# Shaping a minibinder for a Pseudomonas syringae ORF1-like protein

The target is an ORF1-like protein from the Pseudomonas syringae group: MAWSPFHPRMALMERPVARRRDREGSLAAEDYETRRLFLTTQCCDFYADALVKNAFDLLIDRLAKDYKMPELPVKQHEHEVYCFDFKEVSIKIYQDAFKWVYFLSDIGVVDTLDSHTCQRLLRLNEFNLSTPFFTVGLTEKNGGVVHTRIPFPHLDNVEMRRVVEALLNVSGEVKKPLGLSDSPV

The starting design is a helical minibinder of 65 residues: PSPEERRQRRGRREAIVLFRQILRAFKNGQPQLAAAIVNNMSIDQLDGLEDLFDHPGDLMAAAAQ

A model of the two together, with the target as the first chain:
Amino acid sequence: MAWSPFHPRMALMERPVARRRDREGSLAAEDYETRRLFLTTQCCDFYADALVKNAFDLLIDRLAKDYKMPELPVKQHEHEVYCFDFKEVSIKIYQDAFKWVYFLSDIGVVDTLDSHTCQRLLRLNEFNLSTPFFTVGLTEKNGGVVHTRIPFPHLDNVEMRRVVEALLNVSGEVKKPLGLSDSPV
Amino acid sequence: PSPEERRQRRGRREAIVLFRQILRAFKNGQPQLAAAIVNNMSIDQLDGLEDLFDHPGDLMAAAAQ
């Protein structure tokens, strides 16, 4: 049976070919027709979606589409926690009432908490210039987590992908010193 | 601002106005009118509309007016 549609495929994901937009009109007429048709469809979809979705929901929808995931279920709550299940980690994304967006990955239970493991955990939070800075922590039941928060106005569709990609990368790197690299979510 | 920046800002402002007209066309059950509006947009206006869709907060704000 297939796993979650959020299985990690970042290295295998086909990226759209970047097109240089030529303001002098050197693009083929066929390309302009394609842009216009796509934008007409986007406006139509937006009109239908805006009746029930907010701007954060639209960011999430685009993120799911970028990872070629199935359409999310019909929204049932005003405030949703969106879960993305990748092969080695599960990511949760949530917007709070104060315009913060939280990104959190669950990297698995840390079985042994001796002084060496605790020192490794602390060193994983060593100062660095990463943007965003991710915090590595433990839940009360020793579940490893990697998380950050970002003001909603700083997010667009490109930044959403960048943050998720960074979180996946950091989560993978954090799992190594904790002995979790081969663990499924 | 540079002449290029002024052109981009104008295109963005015009794209927002056209976006509202496109939404009104859909609201009125006139999808062919919506398509015609898009088909007449300039390159700078198309660029502006594409940029608007990359920023859902701005998109929702534009639609609310």
């Amino acid at each position: 049976m297939a796993w979650s549609p959020f299985h990690p495929r970042m290295a295998l994901m086909e990226r759209p070919v970047a097109r240089r937009r030529d303001r002098e009109g050197s693009l083929a007429a066929e390309d302009y027709e394609t842009r216009r048709l796509f934008l007409t469809t986007q406006c139509c979809d937006f009109y239908a979606d805006a009746l029930v979705k907010n701007a954060f929901d639209l960011l999430i929808d685009r993120l799911a589409k970028d990872y070629k995931m199935p359409e999310l279920p019909v929204k049932q709550h005003e405030h949703e926690v969106y879960c993305f299940d990748f092969k080695e980690v599960s990511i949760k994304i949530y917007q709070d009432a104060f315009k913060w967006v939280y990104f959190l990955s669950d990297i698995g239970v840390v079985d042994t908490l001796d002084s060496h493991t605790c020192q490794r955990l602390l060193r994983l939070n060593e100062f660095n210039l990463s943007t965003p800075f991710f915090t590595v922590g433990l839940t009360e039941k020793n579940g490893g987590v990697v998380h950050t928060r970002i003001p909603f106005p700083h997010l667009d569709n490109v930044e959403m992908r960048r943050v998720v990609e960074a979180l996946l990368n950091v989560s993978g790197e954090v799992k190594k010193p904790l002995g979790l690299s081969d663990s499924p979510v | 601002p540079s002449p290029e920046e002024r052109r981009q800002r104008r295109g963005r402002r015009e794209a927002i106005v056209l976006f509202r007209q496109i939404l009104r066309a859909f609201k009125n059950g006139q999808p062919q009118l919506a398509a015609a509006i898009v088909n007449n947009m300039s390159i700078d206006q198309l660029d502006g509309l594409e940029d608007l869709f990359d920023h859902p907060g701005d998109l929702m704000a534009a639609a609310a007016q």

The target's site is mostly helical, with a nonpolar centre formed by L39, C43, C44, F46 and Y47. On one side lie Y32, R35 and R36. On the other, a patch around A55, L58 and L59 adjoins R62 and the polar residues D156 and N157.

All structures and binding effects here come from computation, and none has been tested experimentally. Each step applies several swaps together to the reference, the best design so far.

## The nonpolar centre and its flanks

Is F53V/D54P/G57T harmful or helpful? Very harmful, by prediction. In the reference, binder F53 rests against target Q42, C43 and F46, and the backbones of binder F53 and D54 hydrogen-bond to target N157. Binder G57 only grazes the site. The variant cannot be docked reliably, perhaps because valine covers less surface and proline distorts the end of the binder's third helix.

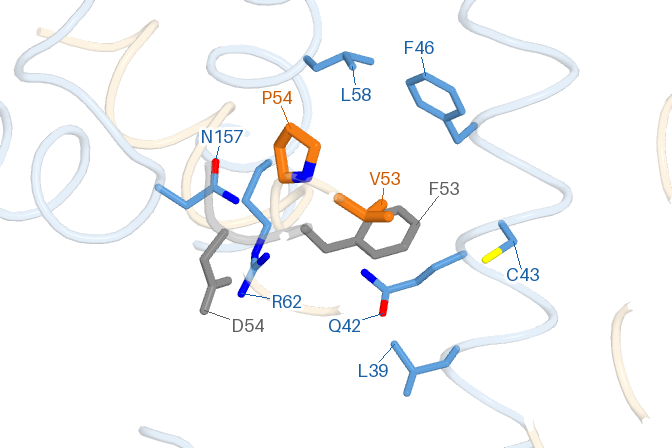
F53V/D54P is overlaid on the reference pose near target Q42, C43, F46 and N157, with old side chains gray, new ones orange and target residues blue. Each close-up shows one of several predicted models, with close polar atoms joined by dashes; the description keeps to bonds found in a majority of the models.

What verdict does K27P/L59A get for binding the target? Unfavourable; predicted binding falls sharply. Before the swaps, binder K27 leans on target Y47 and binder L59 on target F46. Afterwards, no dependable placement emerges. Proline may disturb the first helix, while alanine probably falls short of the aromatic ring that leucine reaches.

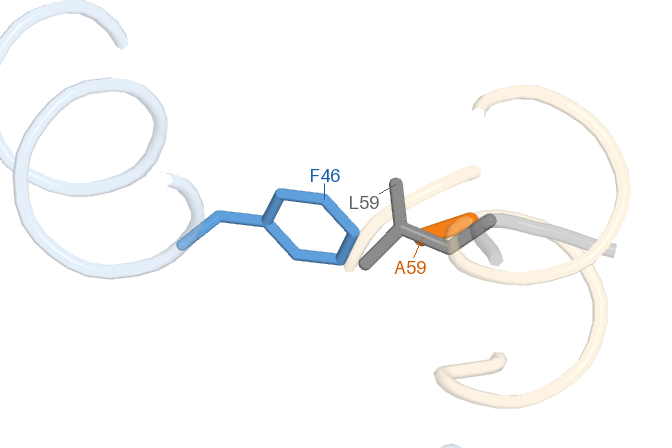
Binder swap L59A is shown beside target F46.

Is D47T/M60F an upgrade over the reference? Yes, it is a predicted upgrade, and it becomes the new reference. Binder M60 touches target F46 and A55; phenylalanine keeps those contacts and extends to target A50, K53, N54 and L58. Binder T47 holds target R35 by a hydrogen bond in place of aspartate's salt bridge, and binder L46 picks up target L39. The broad ring plausibly fills the patch better, though its contribution cannot be separated from threonine's.

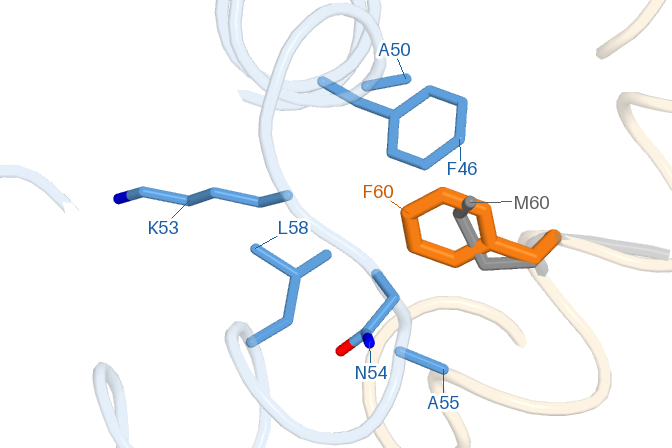
Binder swap M60F is shown among target F46, A50, K53, N54, A55 and L58.

Does K27R/D54P help or harm? It apparently does great harm to modelled binding. In the reference, binder K27 meets target Y47, while binder D54 now pairs with target R62 alongside its backbone bond to target N157. The variant's position is uncertain. Arginine resembles lysine, so suspicion falls more on proline, which lacks both the negative charge and a backbone amide hydrogen.

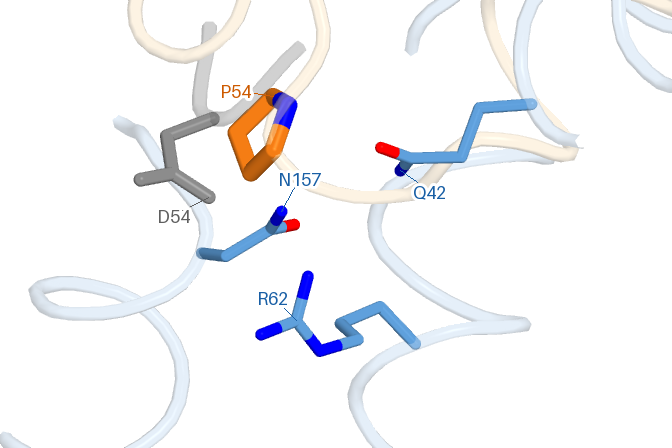
D54P is overlaid on the reference pose near target Q42, R62 and N157.

What is the verdict on V38E/A63I? Unfavourable; computed binding drops steeply. Binder V38, in the second helix, normally sits against target R36 and T40, and binder A63 against target F46. No trustworthy complex shows the new contacts. Glutamate may be costly to bury even near an arginine, and isoleucine may crowd a space that suits alanine.

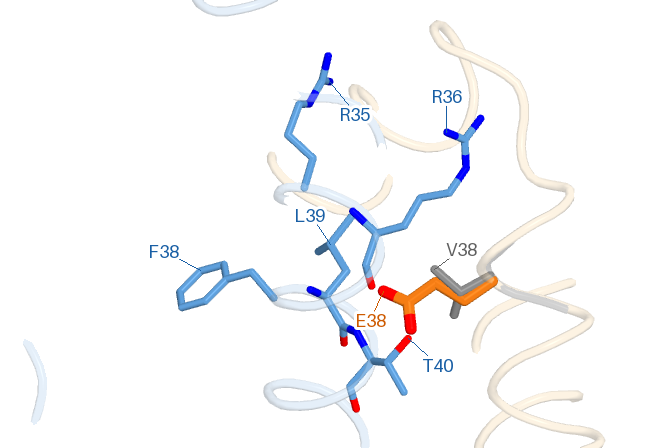
V38E is overlaid on the reference pose near target R35, R36, L39 and T40.

Does Q21L/H55N/P56G improve on the reference? No, it is a large predicted downgrade. Binder Q21 has no stable partner, but binder H55 hydrogen-bonds to target D156, and binder P56 nestles against target A55, L58 and L59. With the swaps, the binding arrangement is unresolved. Glycine removes proline's nonpolar ring and may loosen the start of the fourth helix, while asparagine may miss histidine's bond.

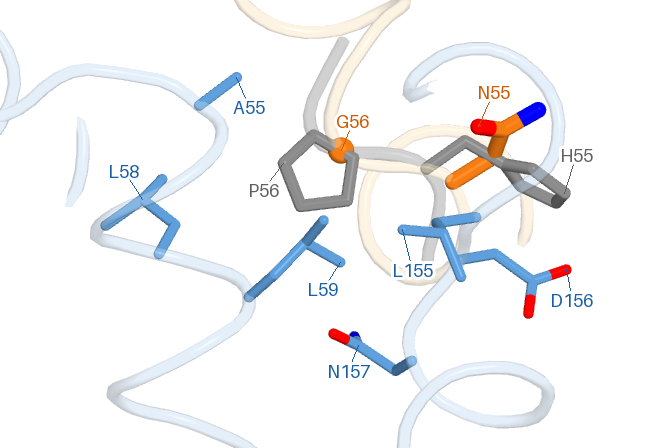
H55N/P56G is overlaid on the reference pose near target A55, L58, L59 and D156.

Is F19N/L49G helpful or harmful? Severely harmful, the prediction suggests. The reference covers target C43 and F46 with binder F19, and target L39 with binder L49. The variant finds no convincing fit. A polar asparagine and a glycine probably strip away this hydrophobic cover, and glycine may also weaken the third helix.

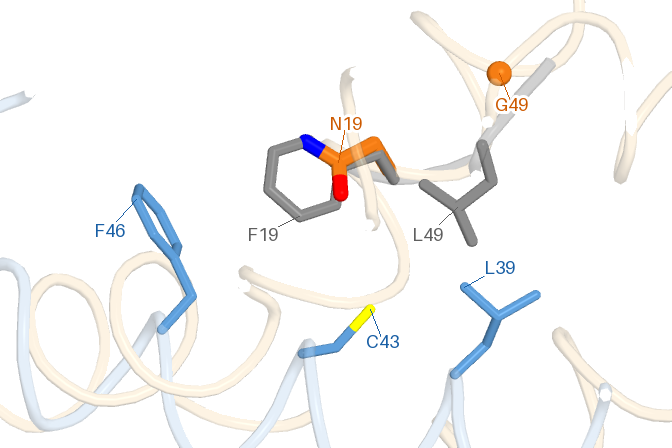
F19N/L49G is overlaid on the reference pose near target L39, C43 and F46.

## The polar edges and neighbouring patches

How should N39T/P56S be judged? Unfavourably; expected binding is far weaker. Binder N39 touches target R36 and makes a backbone hydrogen bond to it, while binder P56 lies on target A55, L58 and L59. The new contacts cannot be assigned with confidence. Threonine could in principle keep a backbone bond, so polar, flexible serine on a nonpolar patch is the likelier problem.

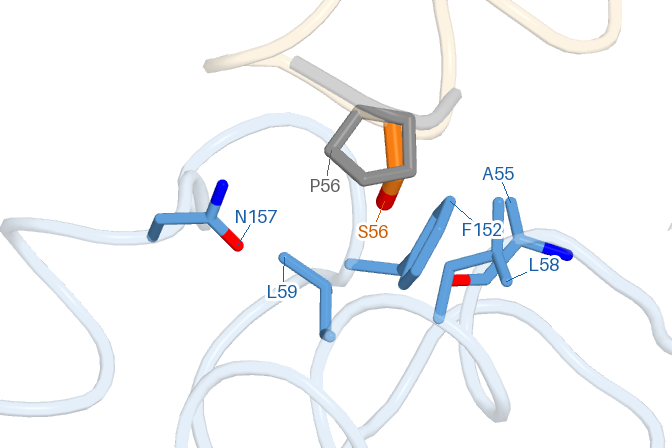
P56S is overlaid on the reference pose near target A55, L58 and L59.

Is N39D/H55R an upgrade for binding? Yes, the modelling favours it, and both swaps carry forward. Binder D39 keeps the backbone bond to target R36 but loses asparagine's packing there. In the binder's loop, R55 still touches target D156, without histidine's hydrogen bond. These contacts do not explain the gain, although each new charge sits near an opposite one on the target, which may help.

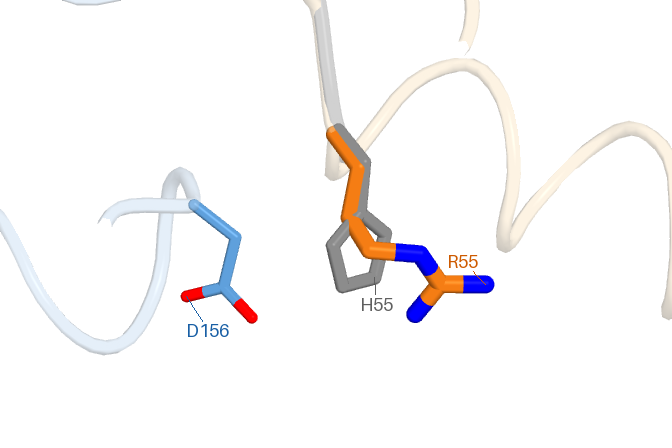
Binder swap H55R is shown beside target D156.

Is I22T/I43E/D54E harmful or helpful? Helpful, by prediction, and this design takes over as the reference. Where binder I43 simply rests on target Y32, glutamate adds a hydrogen bond to it and a salt bridge to target R35, a plausible source of the gain. Binder E54 preserves aspartate's links to target R62 and N157, while binder T22 only brushes target C43, which isoleucine contacts fully. Elsewhere, binder L23 and L46 gain contact with target Y47 and R35 respectively, and binder V38 loses target T40.

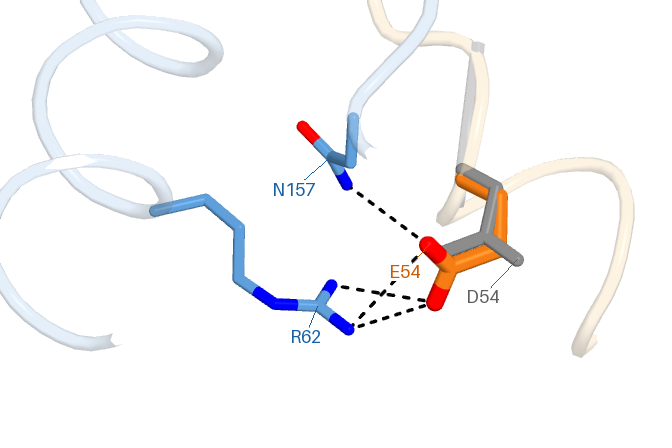
Binder swap D54E is shown with target R62 and N157.

What verdict does F26L/P56D earn? Unfavourable; modelled binding declines drastically. Binder F26 spans target C43, C44 and Y47 in the reference, and binder P56 covers target A55, L58 and L59. The variant has no well-defined seat. Leucine offers less surface than the ring, and aspartate would bring a charge against nonpolar side chains, so either could be responsible.

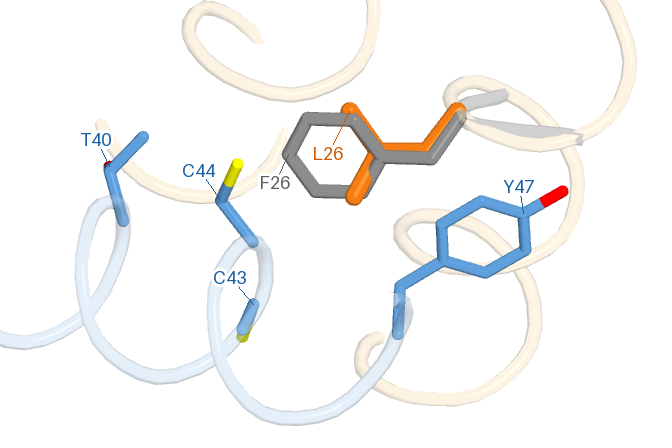
F26L is overlaid on the reference pose near target T40, C43, C44 and Y47.

Does E54D/R55H outdo the reference? No, restoring these starting residues is a major computed downgrade. In the current reference, binder R55 forms a salt bridge with target D156 and a hydrogen bond to the backbone of target P153. Histidine gives up both, though it touches and hydrogen-bonds to target D156. Binder D54 retains the bridge to target R62 and the backbone bond to target N157, but loses glutamate's additional bond to the latter. Binder F53 also slips off target F46. The longer side chains seem to suit this edge better.

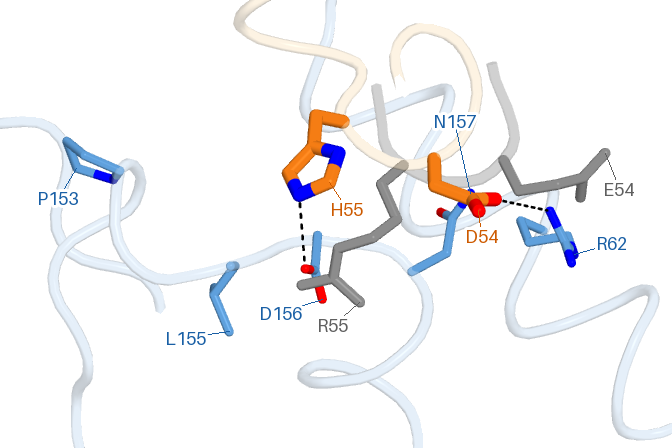
Binder swaps E54D/R55H are shown with target R62, P153, D156 and N157.

## The surface around target L39 and F46

Does F53Y/A63Q harm or help? It is expected to harm binding greatly. Binder F53 now lies across target L39, Q42, C43 and F46, and binder A63 also touches target F46. The altered complex is too uncertain to read. Both swaps add bulk and polar groups, which this largely nonpolar surface may not accommodate.

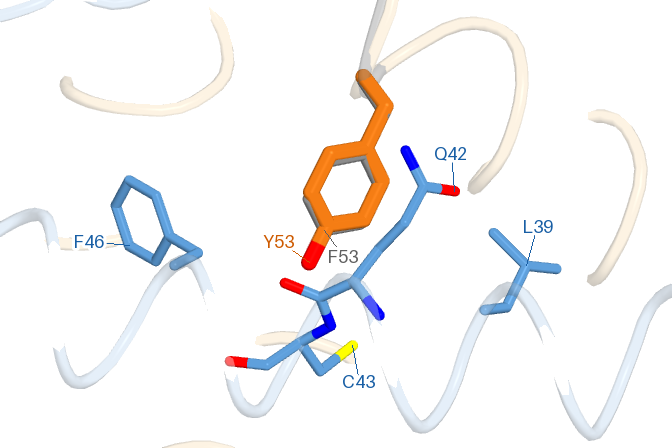
F53Y is overlaid on the reference pose near target L39, Q42, C43 and F46.

What is the verdict on V38D/F53V? Strongly unfavourable; predicted binding goes down. The swaps replace the binder valine against target R36 and the ring over the site's centre, leaving no reliable docking. Valine is probably too short to stand in for phenylalanine, and aspartate may suit a helical packing position poorly.

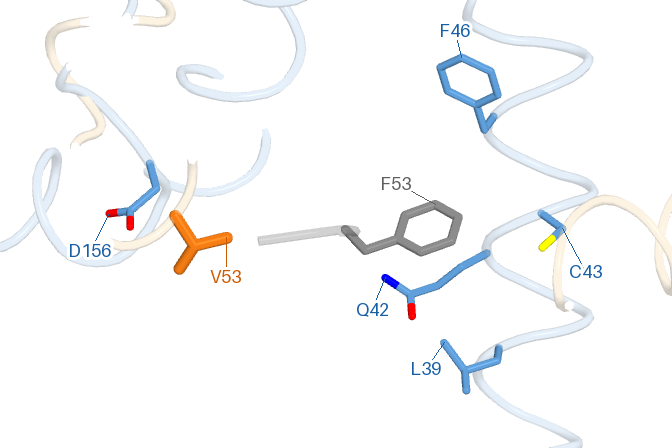
F53V is overlaid on the reference pose near target L39, Q42, C43 and F46.

Is L23A/F53M an upgrade over the reference? No, it is a downgrade in modelled binding. Binder L23 touches target F46 and Y47, whereas alanine scarcely reaches the tyrosine. Binder M53 keeps target Q42 and C43 but loses L39 and F46, and binder F60 parts from target K53. Thinner coverage of the centre, especially target F46, probably accounts for the decline.

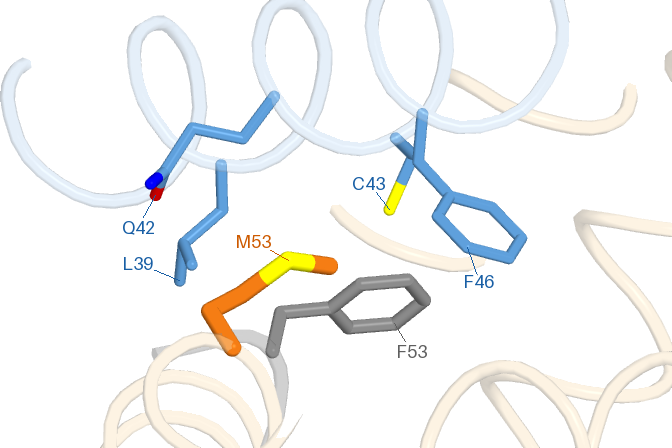
Binder swap F53M is shown with target L39, Q42, C43 and F46.

Is L46F/E50K/F53L helpful or harmful? Highly harmful, as computed. In the reference, binder L46 lies along target Y32, R35 and R36, binder E50 forms a salt bridge with target R35, and binder F53 covers the centre. The variant cannot be placed securely. Lysine would set a positive charge against that arginine, and leucine may underfill the ring's space.

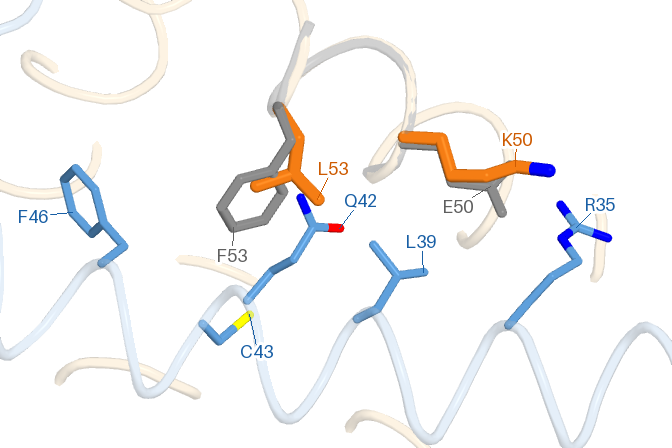
E50K/F53L is overlaid on the reference pose near target R35, L39, C43 and F46.

How should E43D/E54D/F60R be judged? Unfavourably; predicted binding is much poorer. Binder E43 and E54 ordinarily reach target R35 and R62 respectively, while binder F60 fills the patch around target F46, A55 and L58. No credible arrangement emerges after the swaps. Shorter acids may bond less well, and arginine puts a charge where a nonpolar ring fits.

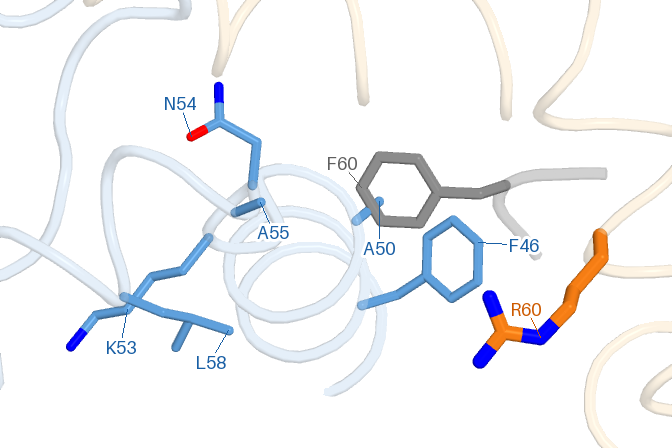
Binder swap F60R is shown among target F46, A50, K53, N54, A55 and L58.

Does L23F/L46F improve on the reference? No, it is a sideways move for predicted binding, so the reference stays. Binder F23 touches target F46 and Y47 just as leucine does. At binder position 46, phenylalanine keeps target R35 and R36 and trades Y32 for L39. Binder V38 exchanges packing for a backbone bond to target R36, and binder R55 loses its bond to target P153. Together, the larger rings appear tolerated without net benefit.

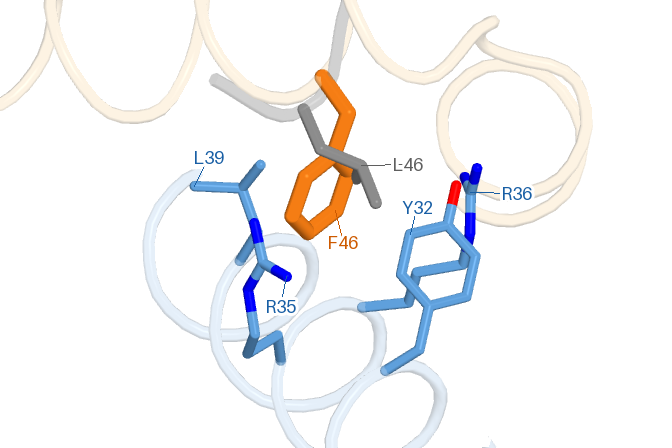
Binder swap L46F is shown with target Y32, R35, R36 and L39.

## The whole interface

The best design combines D47T/M60F, N39D/H55R and I22T/I43E/D54E. Its interface is modelled with confidence, and it is predicted to bind far better than the start.

Its sequence is: PSPEERRQRRGRREAIVLFRQTLRAFKNGQPQLAAAIVDNMSEDQLTGLEDLFERPGDLFAAAAQ

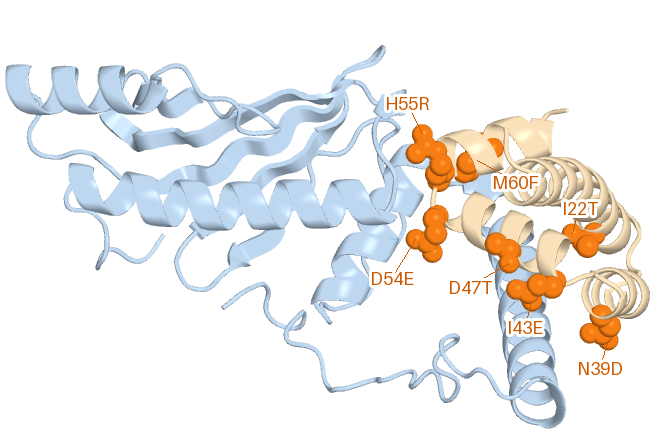
The final complex shows the target in pale blue and the binder in pale orange, with side chains that differ from the start as orange spheres.

Because the swaps always come in groups, preferences at single positions are inferences. The predictions favour broad hydrophobic cover over target L39, C43, F46 and Y47, supplied by binder F19, L23, F26, L49, F53 and L59. Binder P56 and F60 extend that cover to the patch around target A55 and L58. Leucine or phenylalanine appears acceptable at binder positions 23 and 46, while valine is favoured at 38 and a small alanine at 63.

At the edges, the predictions favour complementary charges with enough reach: binder E43 and E50 facing target R35, binder E54 facing target R62, and binder R55 facing target D156. Backbone hydrogen bonds to target R36 and N157 complete the fit.

They disfavour designs that put proline at binder positions 27 or 54, shrink the central hydrophobic side chains, bring polar or charged groups onto the nonpolar patches, or set a positive charge against target R35.